The target was a thioredoxin family protein from Bacteroidota, and the site was a surface of loops and neighbouring helices. The binder was a nanobody of 118 residues, with numbering sequential along each chain. All structures and binding effects described here came from computation rather than measurement.

Target sequence: MTPEELDQKIKNTQGILVYFKNDFCAPCKALRPKVSDLMETAFPQMEMVVVDTVTHPELAGKYNVFGNPTILVFFEGREYIRKSKYISMPEMQGEVERLYNMVFEA

Starting nanobody: EVQLVESGGRLVRTGGSLRLSCAASGSISGIVMFGWFRQAPGKEREVVALIVGSSGKAWHADFVKGRFTISRDNAKNTVYLQMNSLKPEDTAVYYCAADDSARVPDYWGQGTQVTVSS

The two are predicted to dock like this:
């Protein structure tokens, strides 16, 4: 996926979570299945994209992402949530849920 | 622990060139990525260039593409930023950073000032 393709996907998707990771990152490996499960069960109208920052530094650079894991959440093409390294699942879930309900559950 | 020490920042004329160095020491085997960042007064810190520790694959921000080049000398554990065709808008404090796959937070140097005069 090129930077242009990811940008278009973000702009064309009403709600999207982008998960930045690398294969040497133990916290990334531990957190990813929890985030995937949350997206499937609590936020089924959102999409999730996974980006490897080691194989695709151009994607990390475009979104000003340096540390891993990093989670970016966009609604209607705008970034609303950015969390890096120290990611609390309950805190993130609460923040996403508030925005999700505003966008999808009128 | 990882220590990062930047050097090479100075006053240069528009159109000039400068090479910044970032010497890395300590437990550097776990570092997956190095980066150069800059922060001008009153502005947010922004990524200038990234280099992957294992592969040497590099990325440069659009505003410096063609002018700046990030590189690494593995033997010296040093990351460089070659800056050519400098402009006044390149004036900033430049920071070296390292992402350790096992460690939080990231490592940052103290910064080196680059000033480009007209």
């Amino acid at each position: 996926m090129t930077p242009e393709e990811l940008d278009q996907k973000i702009k064309n998707t009403q709600g999207i979570l982008v998960y930045f990771k690398n294969d040497f990152c133990a916290p990334c490996k531990a957190l990813r299945p929890k985030v995937s499960d949350l997206m499937e069960t609590a936020f089924p109208q959102m999409e999730m994209v996974v980006v490897d920052t080691v194989t695709h530094p151009e994607l990390a650079g475009k979104y000003n992402v340096f540390g891993n894991p990093t989670i970016l959440v966009f609604f209607e093409g705008r970034e609303y949530i950015r969390k890096s390294k120290y990611i609390s699942m309950p805190e993130m879930q609460g923040e996403v849920e508030r925005l999700y309900n505003m966008v999808f559950e009128a | 622990e990882v220590q990062l020490v930047e050097s090479g920042g100075r006053l240069v004329r528009t159109g000039g060139s400068l090479r910044l160095s970032c010497a890395a020491s300590g437990s550097i085997s776990g570092i997956v990525m190095f980066g150069w960042f800059r922060q001008a007064p009153g502005k947010e810190r922004e990524v200038v260039a990234l280099i992957v520790g294992s592969s040497g694959k590099a990325w440069h921000a659009d505003f410096v593409k063609g002018r700046f080049t990030i590189s690494r000398d593995n033997a010296k554990n040093t990351v460089y930023l070659q800056m050519n065709s400098l402009k006044p808008e390149d004036t900033a404090v430049y920071y070296c950073a390292a992402d350790d796959s096992a460690r939080v937070p990231d490592y940052w140097g103290q910064g080196t000032q680059v000033t480009v005069s007209s």

In the starting model, target F66 lay among binder M33, F37, L50, A97, D99 and D106. Binder V52, K57 and W59 in CDR2 covered the area around target P57, while CDR3 reached target F24, K85 and Y86. Each step was made on, and compared with, the best design so far, called the reference. Replacements were carried forward only where stated.

The first step combined V to H at position 32 in CDR1 with P to W at position 105 in CDR3, and the predicted effect on binding was severely detrimental. Binder V32 had rested against target F24, and P105 had grazed target Y86. The variant could not be placed reliably, so contacts could not explain the loss.

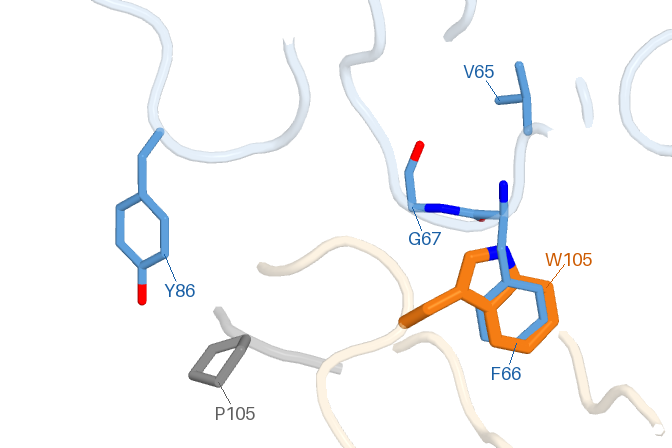
P to W at position 105, overlaid on the earlier pose, with the old side chain gray, the new one orange and target V65, F66, G67 and Y86 blue. Throughout, dashed lines are the polar contacts of just the one model drawn; a bond that most other predictions lack is treated as absent in the text.

With S to D at position 101 and R to Q at position 103, both in CDR3, the modelled complex bound more tightly than the reference. Binder D101 only brushed target F24, where serine had packed. Binder Q103 settled against target P27 and Y86 and hydrogen-bonded to Y86 through its own backbone, whereas arginine had just grazed target K85. That may have outweighed the packing lost by binder V104. Both replacements were kept.

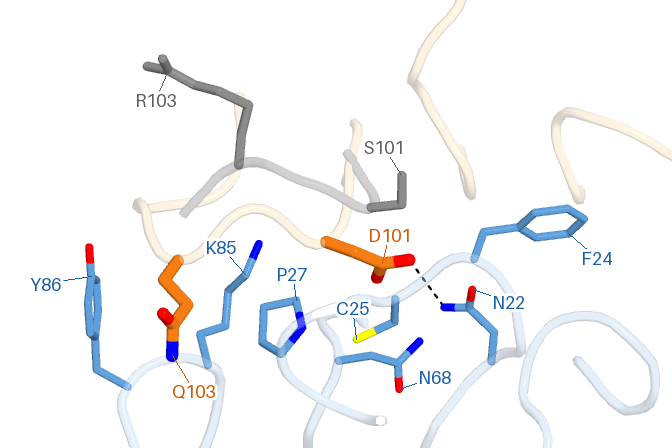
S to D at position 101 and R to Q at position 103, with target F24, P27, K85 and Y86.

Relative to the reference, A to P at position 102 made the predicted interaction much weaker. The alanine's backbone hydrogen bond to target K85 gave way to packing against target C25, P27, N68 and P69, and neighbouring binder residues gained hydrogen bonds. The contacts alone did not explain the drop, though proline's rigid backbone may have strained CDR3.

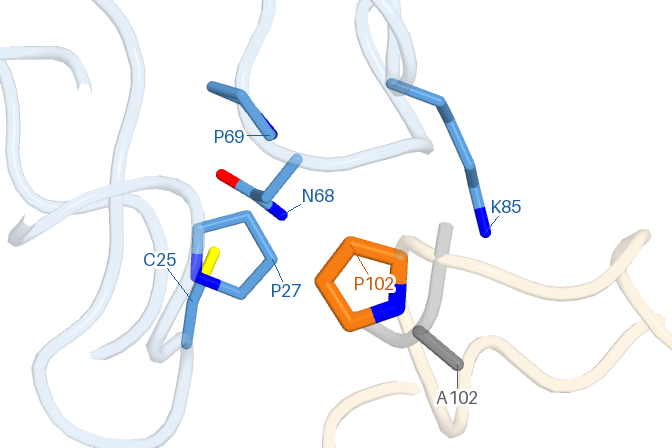
A to P at position 102, with target C25, P27, N68, P69 and K85.

It seemed from the prediction that V to F at position 104 was unfavorable in this reference. Valine had made a backbone hydrogen bond to target K85. Phenylalanine packed against target P27, P69, K85 and Y86 and bonded to Y86 through its backbone, but binder Q103 lost its hold on target P27 and Y86. The two CDR3 neighbours apparently competed for one surface.

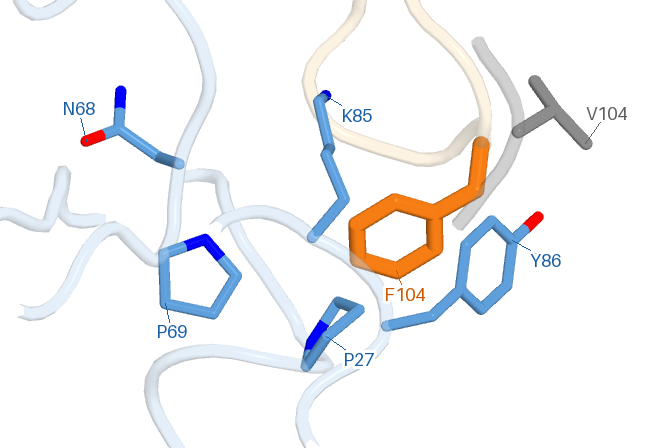
V to F at position 104, with target P27, P69, K85 and Y86.

The computed effect of D to N at position 99 with P to K at position 105 was favorable. Binder N99 stayed against target F66 but, being neutral, gave up the salt bridge to target K85. Position 105 had no stable contact before or after. Binder Q103 released target P27 and Y86, while binder D101 gained packing and hydrogen bonds with target N68, suggesting a useful rearrangement of CDR3. Both replacements entered the reference.

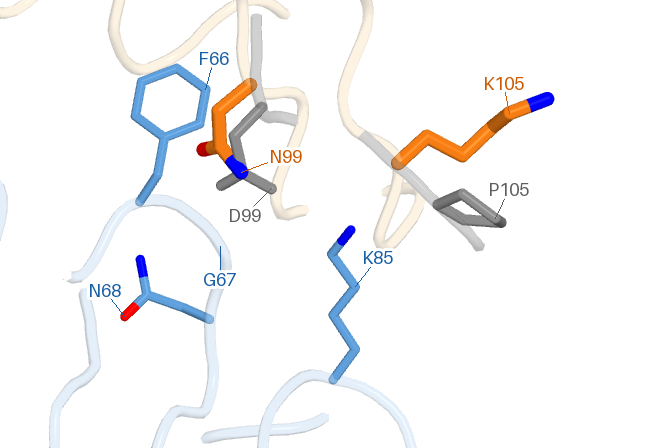
D to N at position 99 and P to K at position 105, with target F66, N68 and K85.

The variant with A to F at position 98 and D to Y at position 101 was predicted to bind less tightly. Binder position 98 remained at the fringe of target F66. Tyrosine lay against target F24 without the aspartate's hydrogen bonds to target N22 and N68, a plausible cost of putting a large ring in a polar spot.

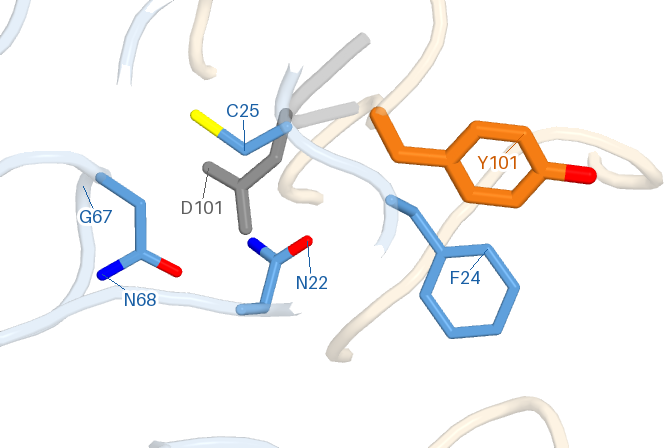
D to Y at position 101, with target N22, F24, C25 and N68.

Together, K to F at position 57 and D to G at position 101 weakened the modelled interaction. Phenylalanine still met target P57 but could not reproduce lysine's salt bridge to target E58 or its hydrogen bond to the target T55 backbone. Glycine had no side chain to bond with target N22 and N68. Either loss could have been responsible.

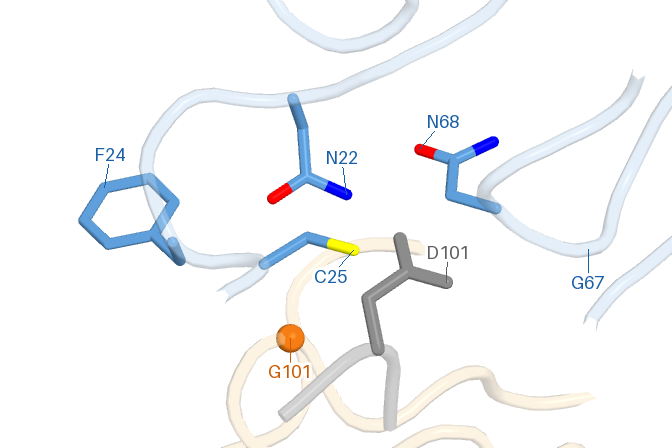
D to G at position 101, with target N22, F24, C25 and N68.

In the next step, W to R at position 59 with D to F at position 106 appeared highly unfavorable to predicted binding. The tryptophan had covered target P57, E58 and G61, and the aspartate had touched target F66 and paired with target K85. No dependable pose emerged, leaving the cause unresolved.

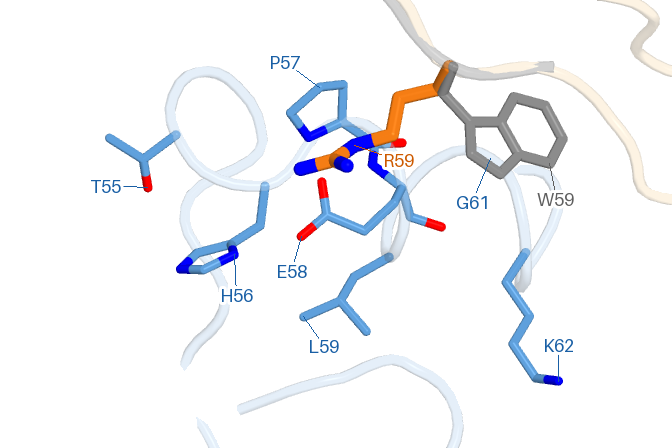
W to R at position 59, overlaid on the earlier pose, with target P57, E58, G61 and K62.

On its own, W to H at position 59 had a roughly neutral computed effect. Histidine covered the same target residues, P57, E58 and G61, suggesting that a smaller ring sufficed on this helical surface.

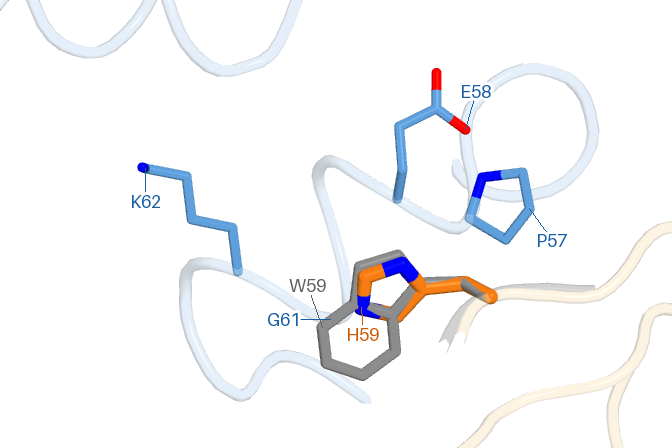
W to H at position 59, with target P57, E58, G61 and K62.

The variant carrying L to I at position 50 and V to Y at position 52 was expected to bind far less tightly than the reference. In CDR2, leucine had contacted target A60 and F66, and valine target V54 and P57. The variant had no trustworthy pose, so crowding by the tyrosine or the differently branched isoleucine remained a conjecture.

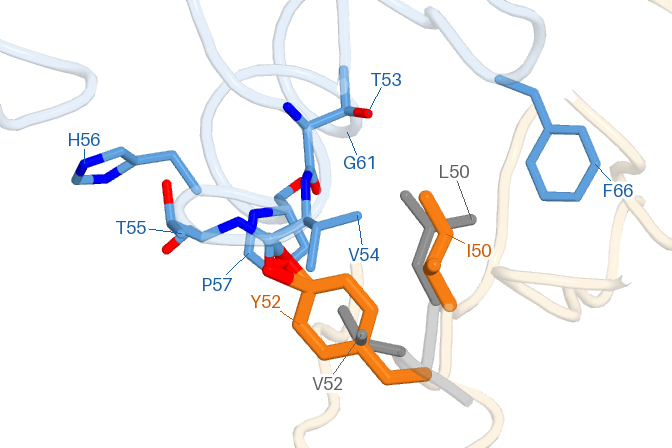
L to I at position 50 and V to Y at position 52, with target V54, P57 and F66.

Relative to the reference, D to V at position 106 left the predicted interaction about as strong. Valine kept the packing against target F66 and lost the salt bridge to target K85, so that charge pair seemed dispensable here.

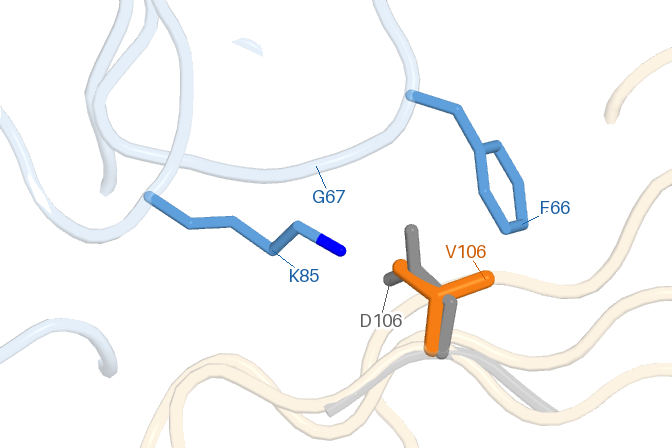
D to V at position 106, with target F66, G67 and K85.

Placed in the reference, K to D at position 57 and D to H at position 101 seemed unfavorable to computed binding. Binder D57 lost lysine's polar links to target T55 and E58, and its charge may have been repelled by that glutamate. Binder H101, like the earlier tyrosine, rested on target F24 without bonding to target N22 or N68.

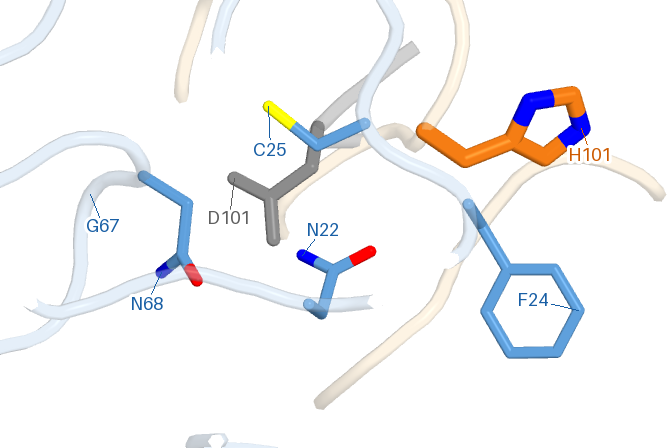
D to H at position 101, with target N22, F24, C25 and N68.

The predicted effect of V to M at position 52 alone was strongly detrimental. Methionine still touched target V54 and P57, but binder L50 lost contact with target A60. The longer side chain may have disturbed a close fit under CDR2, consistent with the earlier tyrosine variant.

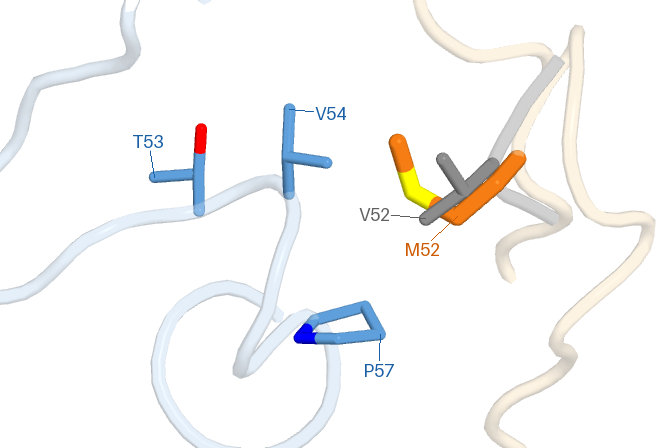
V to M at position 52, with target T53, V54 and P57.

With N to Q at position 99 and V to L at position 104, the modelled complex bound less tightly. Leucine kept valine's contacts with target P27, K85 and Y86. Glutamine added hydrogen bonds to target N68 and the target F66 backbone, while binder D101 lost its bond to the target N68 backbone. These exchanges offered no clear explanation.

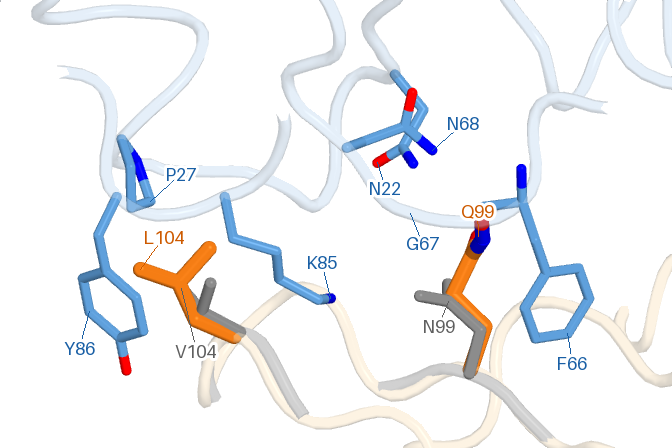
N to Q at position 99 and V to L at position 104, with target P27, F66, N68, K85 and Y86.

At the base of CDR3, A to L at position 97 and A to W at position 98 made the computed interaction far weaker. Leucine still met target F66, but tryptophan found no lasting contact, and binder M33, N99 and D106 all lost their packing against that target ring. The added bulk probably disrupted the pocket around it.

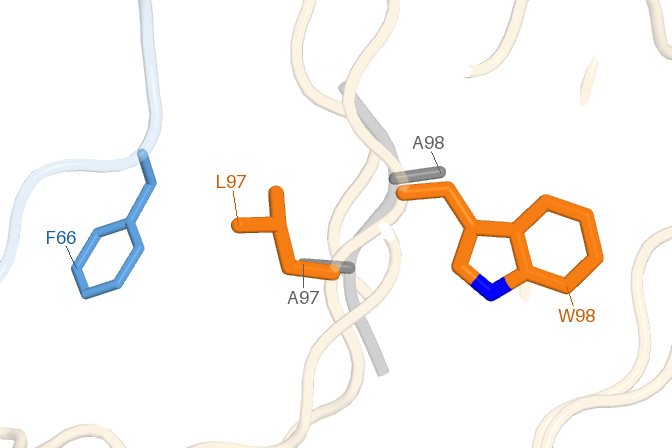
A to L at position 97 and A to W at position 98, with target F66.

The model suggested that V to I at position 52 with N to H at position 99 was unfavorable to binding. Isoleucine retained valine's contacts. Histidine reached beyond target F66 to G67 and K85 and bonded to the target N68 backbone, as binder D101 lost its own bond and packing there. As with glutamine, a larger residue at position 99 may have displaced the aspartate.

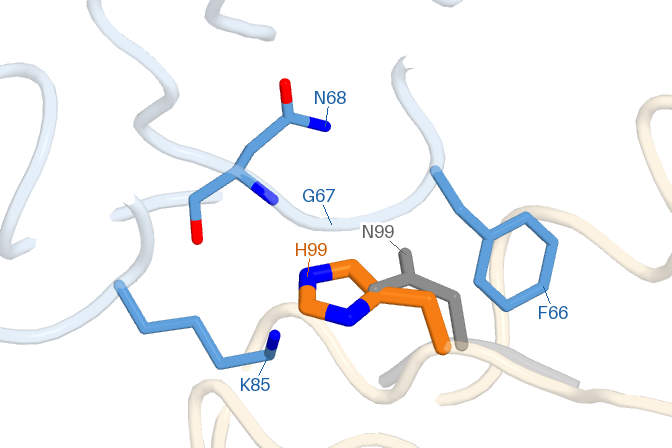
N to H at position 99, with target F66, G67, N68 and K85.

The effect of Y in place of tryptophan, W to Y at position 59, was predicted to be about neutral. Tyrosine preserved the packing against target P57, E58 and G61, supporting the idea that several flat rings could serve there.

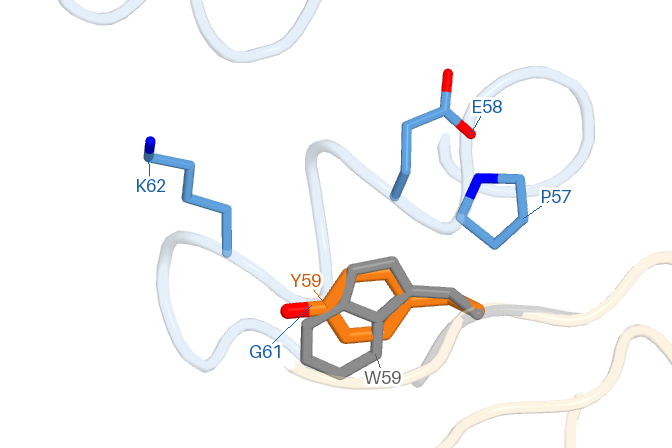
W to Y at position 59, with target P57, E58, G61 and K62.

When V to F at position 104 was tried in the current reference, the complex was predicted to bind more tightly. The ring kept valine's contacts with target P27, K85 and Y86 and added target C25 and P69, although binder D101 loosened its hold on target N68 and binder D106 left target F66. Binder Q103 had already vacated this patch, which may explain why the same replacement now helped. It was kept.

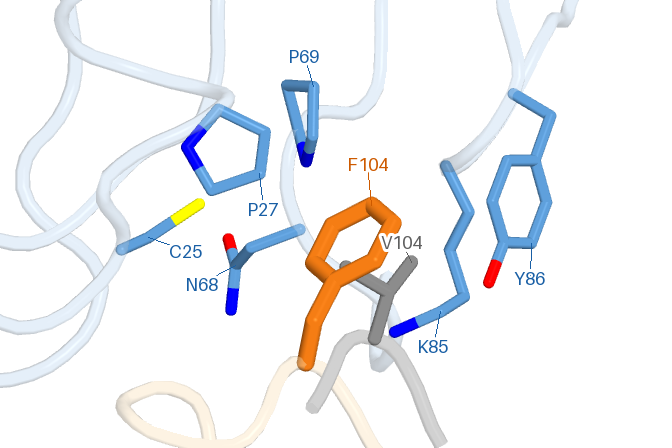
V to F at position 104, with target C25, P27, P69, K85 and Y86.

Relative to that reference, K to R at position 105 and D to N at position 106 weakened the predicted interaction. Arginine, like lysine, only skimmed target K85. Asparagine traded the salt bridge with that residue for packing against target F66, and binder F104 lost target C25. Since valine had earlier been tolerated at position 106, the missing charge was not necessarily the cause.

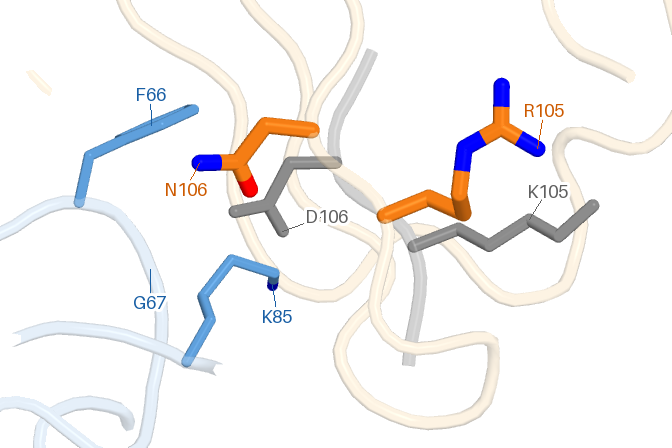
K to R at position 105 and D to N at position 106, with target F66, G67 and K85.

The best design overall carried N99, D101, Q103, F104 and K105, all in CDR3. It was predicted to bind far better than the start, with a confidently modelled interface.

Final nanobody: EVQLVESGGRLVRTGGSLRLSCAASGSISGIVMFGWFRQAPGKEREVVALIVGSSGKAWHADFVKGRFTISRDNAKNTVYLQMNSLKPEDTAVYYCAANDDAQFKDYWGQGTQVTVSS

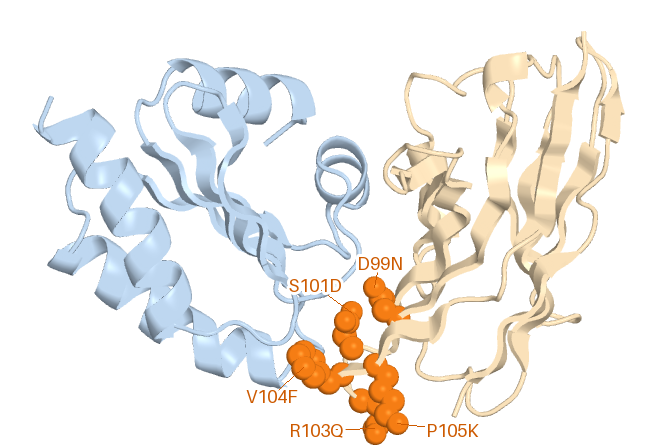
The whole final complex, with the target pale blue, the binder pale orange and side chains that differ from the start as orange spheres.

The predictions favored a binder that enclosed target F66 with M33, F37, L50, A97 and N99, supported by framework R45 and V47 against target N64. In CDR2 they favored a compact valine at position 52 and accepted tryptophan, histidine or tyrosine at position 59. A lysine at position 57 facing target E58 also appeared useful, though it was never replaced alone.

In CDR3 they favored a short, neutral asparagine at position 99 and an aspartate at position 101 bonding to target N22 and N68, both inferred from paired replacements. Phenylalanine at position 104 suited the patch of target C25, P27, P69, K85 and Y86, but only once binder N99 and K105 were present. The clearest things to avoid were methionine at position 52 and proline at position 102. Paired replacements also argued against added bulk at positions 97 to 99, and against giving up the aspartate's hydrogen bonds at position 101.